Client: The target is the transcriptional coactivator p15 (PC4) C-terminal domain-containing protein from Rhodobacterales.

Its sequence is: MTHQPIHKIRLGLITATIWDNDGFYSVDLSRSYRDKDGNWQNTATFSQADLLNIAKCAERAEIWISRKTHAAQ

The starting antibody Fv, numbered sequentially along each chain, is: VH: QVQLVQSGAEVKKPGSSVKVSCKASGGTFSRIGISWVRQAPGQGLEWMGRIIPINGSTNYAQKFQGRVTITADKSTSTAYMELSSLRSEDTAVYYCARRALINLGPPLLVIMDVWGQGTAVTVSS VL: DIQMTQSPSSLSASVGDRVTITCRASQSIDNYLSWYQQKPGKAPKLLIYAASNLQSGVPSRFSGSGSGTDFTLTITSLQPEDFATYYCQQTYDHTRTFGQGTKVEIK

Computed backbone of the complex, before any changes:
Amino acid sequence: MTHQPIHKIRLGLITATIWDNDGFYSVDLSRSYRDKDGNWQNTATFSQADLLNIAKCAERAEIWISRKTHAAQ
Amino acid sequence: QVQLVQSGAEVKKPGSSVKVSCKASGGTFSRIGISWVRQAPGQGLEWMGRIIPINGSTNYAQKFQGRVTITADKSTSTAYMELSSLRSEDTAVYYCARRALINLGPPLLVIMDVWGQGTAVTVSS
Amino acid sequence: DIQMTQSPSSLSASVGDRVTITCRASQSIDNYLSWYQQKPGKAPKLLIYAASNLQSGVPSRFSGSGSGTDFTLTITSLQPEDFATYYCQQTYDHTRTFGQGTKVEIK
Repeated sequence: MTHQPIHKIRLGLITATIWDNDGFYSVDLSRSYRDKDGNWQNTATFSQADLLNIAKCAERAEIWISRKTHAAQ
Repeated sequence: QVQLVQSGAEVKKPGSSVKVSCKASGGTFSRIGISWVRQAPGQGLEWMGRIIPINGSTNYAQKFQGRVTITADKSTSTAYMELSSLRSEDTAVYYCARRALINLGPPLLVIMDVWGQGTAVTVSS
Repeated sequence: DIQMTQSPSSLSASVGDRVTITCRASQSIDNYLSWYQQKPGKAPKLLIYAASNLQSGVPSRFSGSGSGTDFTLTITSLQPEDFATYYCQQTYDHTRTFGQGTKVEIK
């Protein structure tokens, strides 16, 4: 178990963040944007333009986790 | 609702092995798995290892690495802990405990929320 | 391994007393700490997780506080059923180390 992400996958403004929860893997999917003050923020709300990048990030995350768990076998 | 029921007490000779079972009753195994903890007479709790049954992933405390094997049978909702090359110091009560996930943000928290009744193992000549 | 040190090792108290038990980690574990109660001949019972969150079914007289390396379990009005040994456990890494325990005896 780590208290930092064990891996990140980024496509455009979409990030898939992979966590190891003591052997149980979880994935956060987020979109980065700038707010009205110019500060970077994250959201779990996605536009139509983001959907293919979300799908690709999810697929790559699944592959990465699968390789990780098979290597540990 | 879910109860963990362990196998009965065992008396073993030094150098032998013991295999303790832990069966989920009134439900199914947690997808997050089972931990094993022991307690020698008059002593504190000692974490031994855990298994995640869906992929068979195990982690063991360094002290037990090479002597402990934790397995699971999903079809019977039963986990097993086998400790080999037994010594008198291995005399203890052995507990299984269910791992459960708490969503307090990343990383997610894993706790041990349901415990078995314990299995006494005595190692003597 | 992350070492967990409890204090005191034992204490005697009367029904109604406020009891405080401390736990110190050898490194920062943020709030990743659980507290357990164990009565003689019984399995441990989870009381508190993430330093301060009360497990379902646990009386409100139990509370936890702390973060980093120093943690406290408090019983605000000790009851006869609280006679037990209390353990902390770090839940920060996979080694899941327990403290050595604090035995609470009724005076």

Consultant: Every structure and binding outcome we discuss is a computational prediction, and none comes from a laboratory measurement.

Client: The first trial combines VH Ile52Phe with VL Tyr32Lys, Tyr92Arg and Arg96Lys. What happens?

Consultant: The variant is predicted to bind worse. It enlarges a hydrophobic side chain in CDR-H2 and trades two VL aromatics for positive charges. Neither it nor the starting design can be placed reliably on the target, so contacts offer no explanation. The start remains the parent sequence, the best design so far, on which the next trial builds.

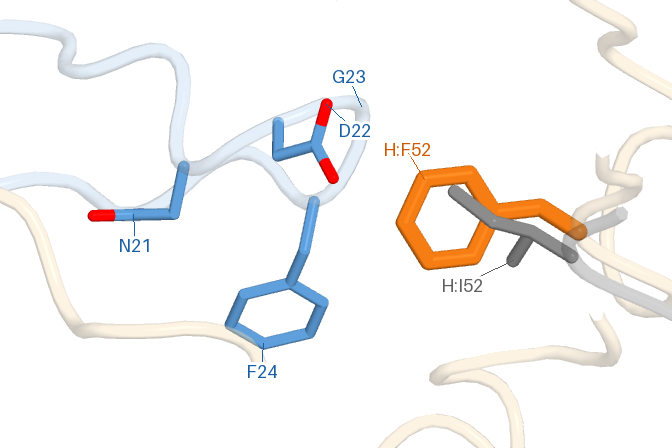
VH Ile52Phe is shown with target Asn21, Asp22, Gly23 and Phe24, with the old side chain gray, the new one orange and the target's residues blue. Here and below, any dashes link polar atoms that lie close in one sampled model; only those that persist from model to model count as bonds in the text.

Client: What about VH Pro106Asp and Leu108Ile, with VL Thr91Gly and His94Glu?

Consultant: That set is expected to reduce affinity, and it is dropped. It adds negative charge to both CDR-H3 and CDR-L3, but the binding geometry is still unresolved, and no single substitution can be blamed.

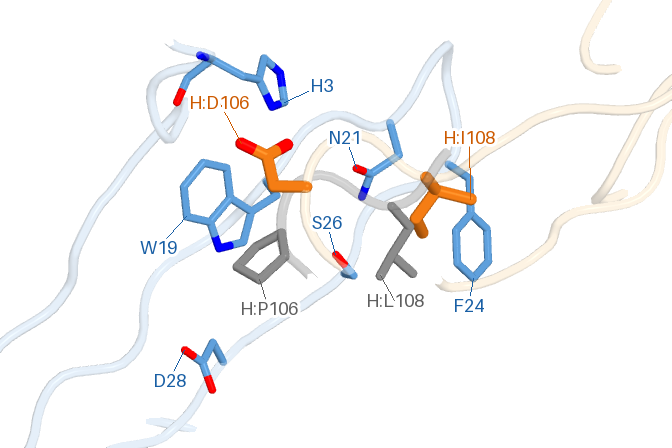
VH Leu108Ile and Pro106Asp appear with target residues including Trp19, Asn21 and Asp28.

Client: And VL Tyr32Phe, Asn53Thr and His94Tyr together?

Consultant: This is expected to be a weaker binder, so the parent sequence stays. Each VL binding loop receives one substitution, and there is no dependable model of the complex to show which matters.

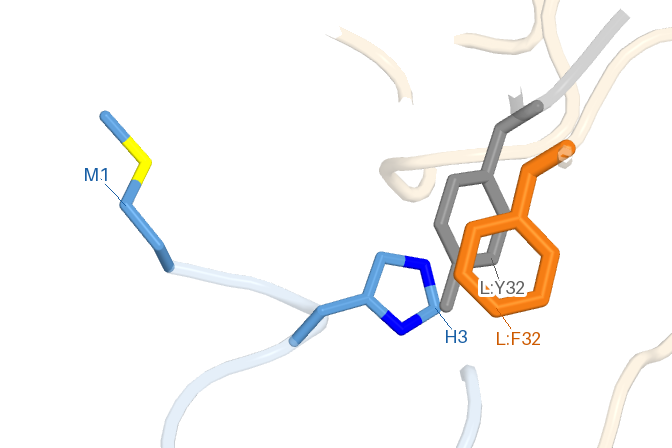
VL Tyr32Phe is drawn with target Met1 and His3.

Client: How does VH Arg50Asn do alone?

Consultant: It is predicted to be deleterious and is not kept. A long, positive side chain in CDR-H2 becomes short and neutral. Its charge or reach may be useful, though no contact can be assigned to it at this stage.

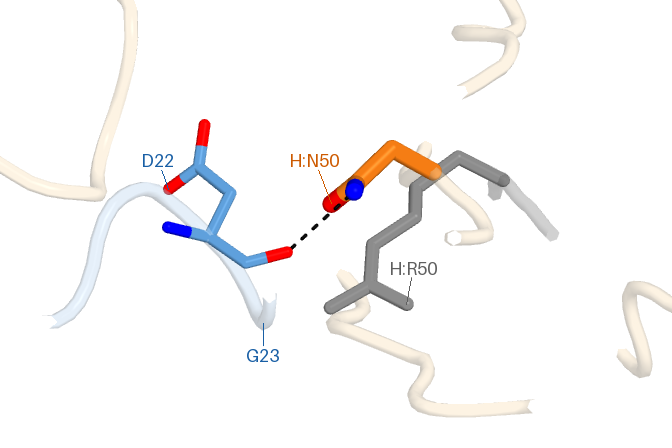
VH Arg50Asn is shown with target Asp22 and Gly23.

Client: What if VL His94Tyr is the only substitution?

Consultant: It is predicted to be neutral, leaving the parent sequence unchanged. A larger aromatic ring at this CDR-L3 position brings no evident gain, and the antibody's placement remains uncertain.

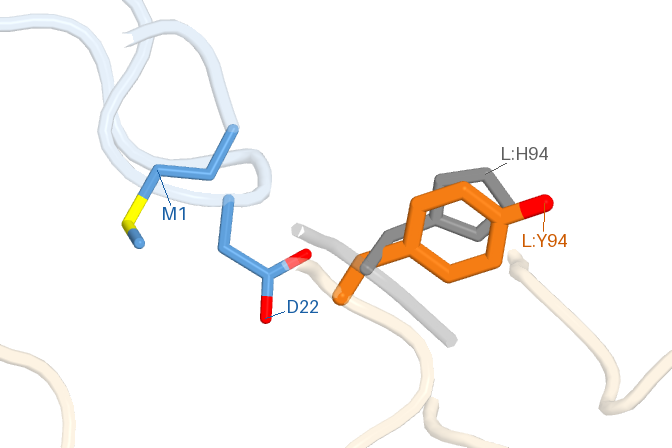
VL His94Tyr appears with target Met1 and Asp22.

Client: The next trial has VH Arg50Lys and Arg99Tyr, plus VL Tyr92Lys and His94Ser.

Consultant: That variant is predicted to bind about as well as the parent sequence and is not adopted. Lysine preserves the charge at VH position 50, which asparagine removes. That could explain the tolerance, but there is no reliable complex to check, and the four effects might offset one another.

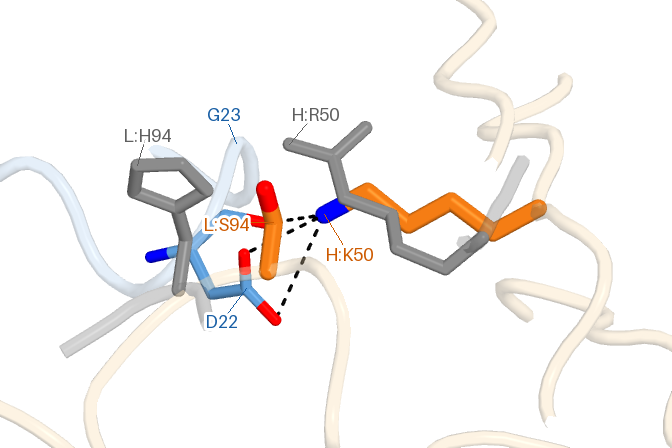
VH Arg50Lys and VL His94Ser are drawn with target Asp22 and Gly23.

Client: What does VH Arg99Glu do?

Consultant: This charge reversal in CDR-H3 is expected to reduce affinity, so arginine stays. Tyrosine is tolerated there in the previous combination, which suggests that gaining a negative charge may matter more than losing a positive one. No trustworthy contacts are available to confirm that.

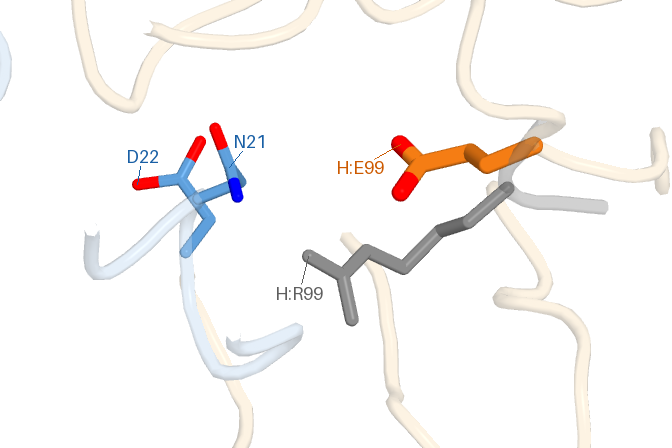
VH Arg99Glu is shown with target Asn21 and Asp22.

Client: And VL Tyr32Phe by itself?

Consultant: Removing this CDR-L1 hydroxyl is predicted to be neutral. The binding mode stays undefined, and the parent sequence stands. Since VL His94Tyr is also neutral alone, the loss in the third trial probably comes from VL Asn53Thr or from combining the substitutions.

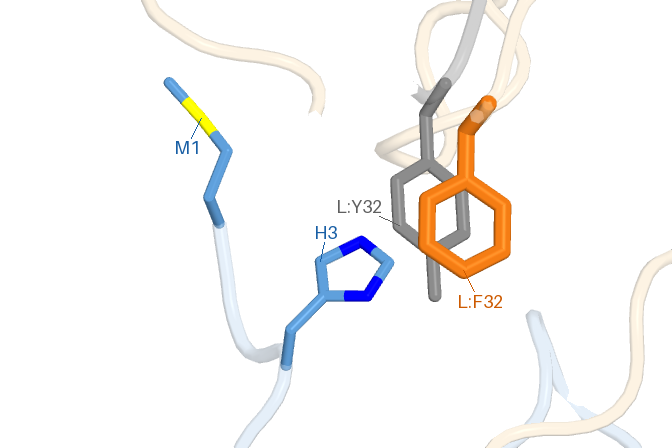
The single substitution VL Tyr32Phe appears with target Met1 and His3.

Client: How about VH Asn55Tyr?

Consultant: It is expected to enhance affinity, and this variant becomes the parent sequence. A credible complex now emerges. VH Tyr55, in CDR-H2, lies against target Phe24 and Tyr25 on a strand and Thr69 on a helix. It hydrogen bonds to the backbone of target Tyr25, while its own backbone bonds to target Gln73. Tyrosine plausibly suits this spot because it offers a broad ring, which asparagine lacks, along with a hydroxyl at its tip.

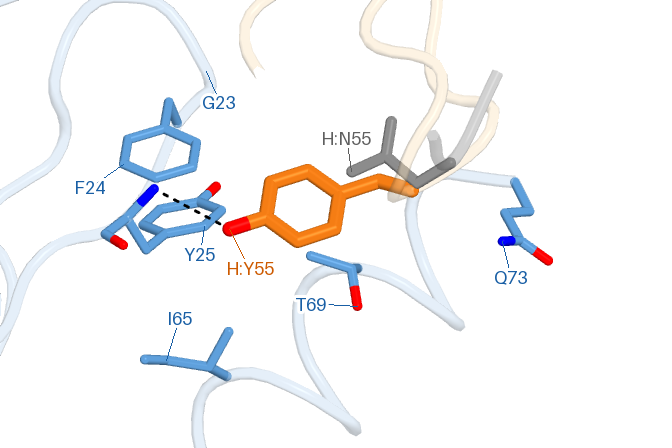
VH Asn55Tyr is drawn with target residues including Phe24, Tyr25, Thr69 and Gln73.

Client: From there, what does VH Pro107Gly do?

Consultant: The variant is predicted to bind far worse and is discarded. In the parent sequence, this CDR-H3 proline rests against target Trp19. With glycine, the antibody no longer has a well-defined position on the target. Glycine removes the ring and frees the backbone, so the cost may reflect both lost packing and a looser loop.

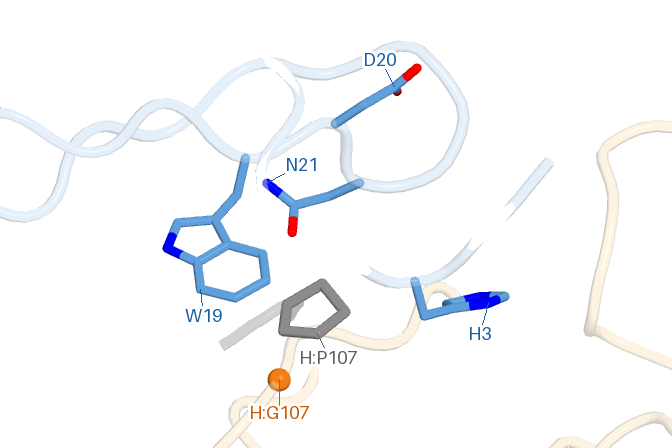
VH Pro107Gly is overlaid on the parent sequence's pose, with target His3, Trp19, Asp20 and Asn21.

Client: What about VL Tyr92Asn?

Consultant: Affinity is expected to stay about the same, and tyrosine is retained. In CDR-L3, it touches target His3 and hydrogen bonds to it through the backbone. Asparagine makes a side-chain hydrogen bond to the same histidine instead, so the aromatic ring seems dispensable here.

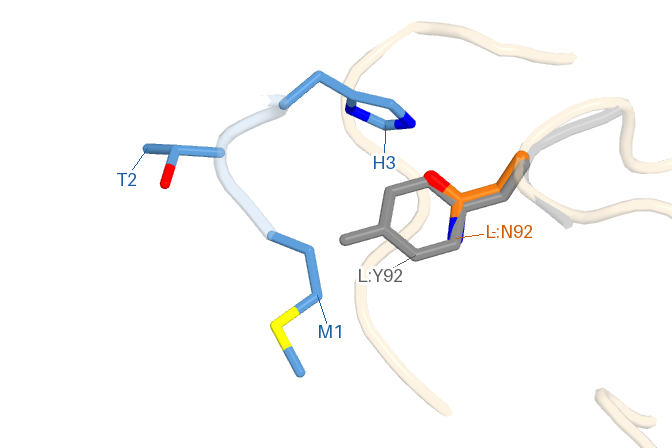
VL Tyr92Asn is shown with target Met1, Thr2 and His3.

Client: Next come VH Thr28Ser, Pro106Arg and Leu108Lys, with VL Tyr92Arg.

Consultant: This is expected to be a stronger binder, and all four enter the parent sequence. In CDR-H3, VH Arg106 keeps the proline's contact with target Trp19 and adds a salt bridge to target Asp28. Its neighbour, VH Pro107, gains contact with target Asn21.

The other sites change less. VH Lys108, like the leucine, lies against target Asn21 and bonds to it through the backbone. VL Arg92 still touches target His3 but loses the backbone hydrogen bond, and VH position 28, in CDR-H1, makes no consistent contact either way. The salt bridge is a plausible source of the gain, though this trial does not isolate it.

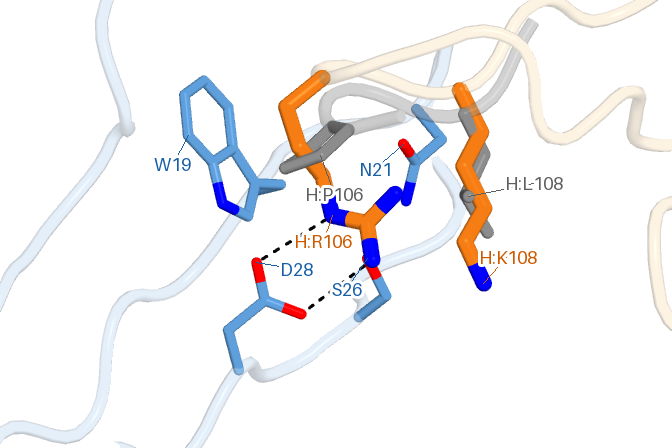
VH Pro106Arg and Leu108Lys appear with target Trp19, Asn21, Ser26 and Asp28.

Client: What follows from VH Arg99Met and Asn103Asp, with VL His94Arg?

Consultant: Together they are predicted to be beneficial, giving a new parent sequence. VH Arg99 gives up a salt bridge and a hydrogen bond with target Asp22, and the methionine meets target Phe24 instead. VH Arg50 takes over both kinds of interaction with that aspartate. VL Arg94 keeps the histidine's contact with target Asp22 and adds a salt bridge to target Asp20. VH position 103 has no stable contact before or after.

Target Phe24 also changes other partners, gaining VH Ile52 while losing VH Ile32, Ile54 and Tyr55. The new arrangement may better match arginines to the acids and hydrophobic groups to the ring, but the credit belongs to the set.

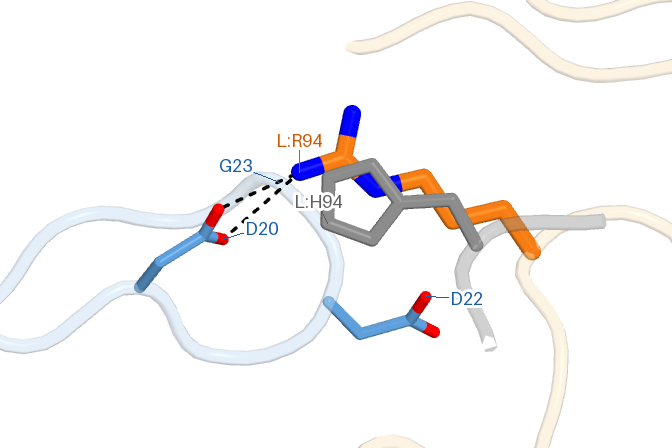
VL His94Arg is drawn with target Asp20, Asp22 and Gly23.

Client: How does VH Tyr55Leu fare alongside VL Asp30Tyr and Arg92Gly?

Consultant: The combination is expected to reduce affinity sharply and is rejected. VH Leu55 still touches target Tyr25 and Thr69, but the hydrogen bonds to target Tyr25 and Gln73 disappear. VH Arg50 also loses its hold on target Asp22. VL Tyr30 lies against target Met1 and His3, where the aspartate only grazes His3, and VL position 92 merely brushes target Met1 in both forms. The lost polar interactions probably outweigh the added packing, though the substitutions cannot be separated.

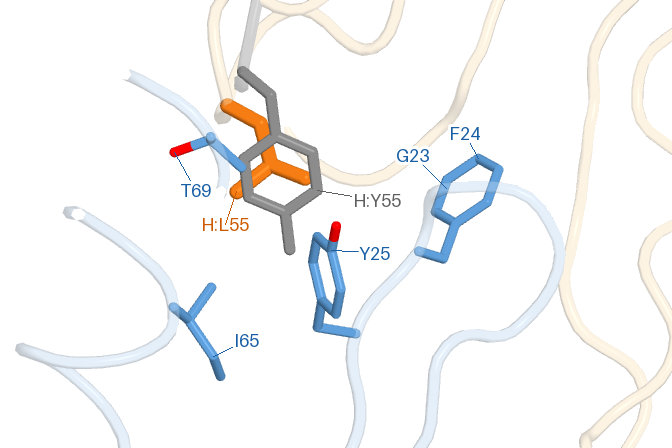
VH Tyr55Leu is shown with target residues including Phe24, Tyr25, Ile65 and Thr69.

Client: And VH Lys108Leu, which restores the original residue?

Consultant: It is predicted to be neutral, so the parent sequence keeps lysine. Both residues sit against target Asn21 and make the same backbone hydrogen bond to it. The charge appears unnecessary, which suggests that VH Leu108Lys contributes little to the earlier gain.

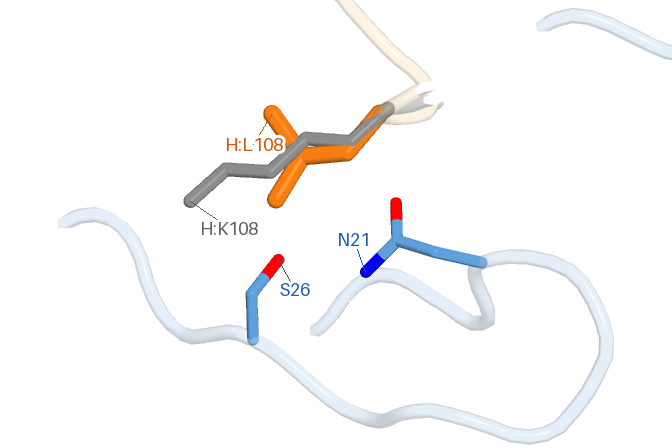
VH Lys108Leu appears with target Asn21 and Ser26.

Client: What about VH Tyr55Arg and Leu101Arg, with VL Tyr32Ala and Arg94Phe?

Consultant: That is expected to be a much weaker binder, and it is not carried forward. All four positions touch the target in the parent sequence. VH Tyr55 makes its hydrogen bonds, VH Leu101 in CDR-H3 meets target Asn21 and Phe24, VL Tyr32 meets target Met1, and VL Arg94 pairs with target Asp20. The variant cannot be placed reliably, perhaps because size or charge changes at all these sites at once.

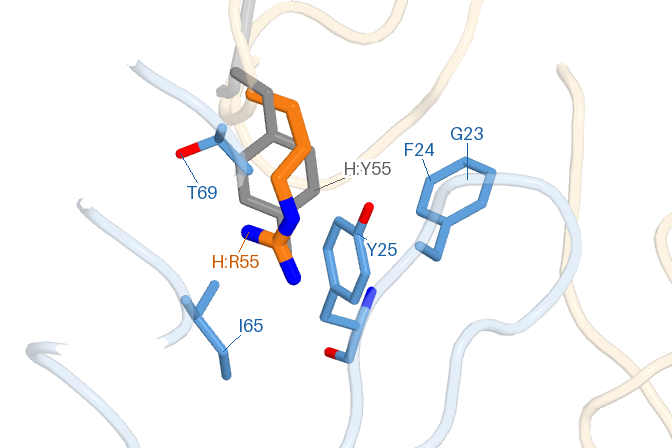
VH Tyr55Arg is superimposed on the parent sequence's pose, with target residues including Phe24, Tyr25 and Thr69.

Client: Which design is best overall?

Consultant: The current parent sequence, which carries VH Thr28Ser, Asn55Tyr, Arg99Met, Asn103Asp, Pro106Arg and Leu108Lys, with VL Tyr92Arg and His94Arg. It is predicted to bind far better than the start, with moderate confidence in the modelled interface.

Its sequence is: VH: QVQLVQSGAEVKKPGSSVKVSCKASGGSFSRIGISWVRQAPGQGLEWMGRIIPIYGSTNYAQKFQGRVTITADKSTSTAYMELSSLRSEDTAVYYCARMALIDLGRPKLVIMDVWGQGTAVTVSS VL: DIQMTQSPSSLSASVGDRVTITCRASQSIDNYLSWYQQKPGKAPKLLIYAASNLQSGVPSRFSGSGSGTDFTLTITSLQPEDFATYYCQQTRDRTRTFGQGTKVEIK

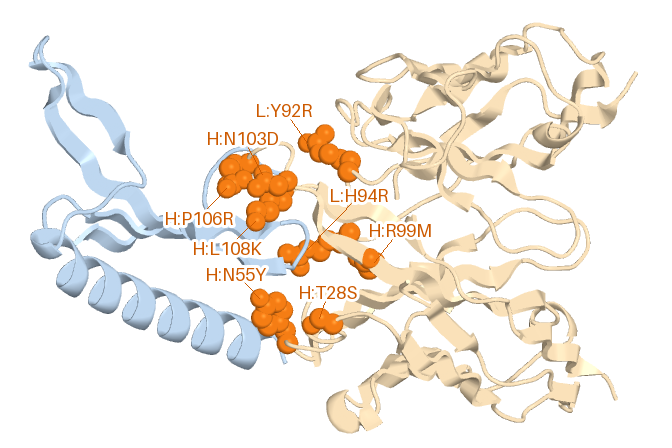
The whole final complex shows the target in pale blue and the binder in pale orange, with side chains that differ from the start as orange spheres.

Client: So what does this target want from a binder?

Consultant: The predictions most clearly favor tyrosine at VH 55, packing and hydrogen bonding at target Tyr25, and proline at VH 107, against target Trp19. Single substitutions support both.

They also favor positive side chains facing the target's acids: VH Arg106 at Asp28, VL Arg94 at Asp20, and VH Arg50 and VL Arg96 at Asp22. Around target Phe24 they favor hydrophobic ones, namely VH Ile52, Met99, Leu101 and Val110. These preferences rest mostly on modelled contacts and combined substitutions, so they are less certain. VH 108 accepts leucine or lysine, and VL 92 tolerates losing its ring.

The predictions argue against glycine at VH 107, asparagine at VH 50 and glutamate at VH 99. Replacing VH Tyr55 also looks risky, since both combinations that do so are predicted to bind far worse.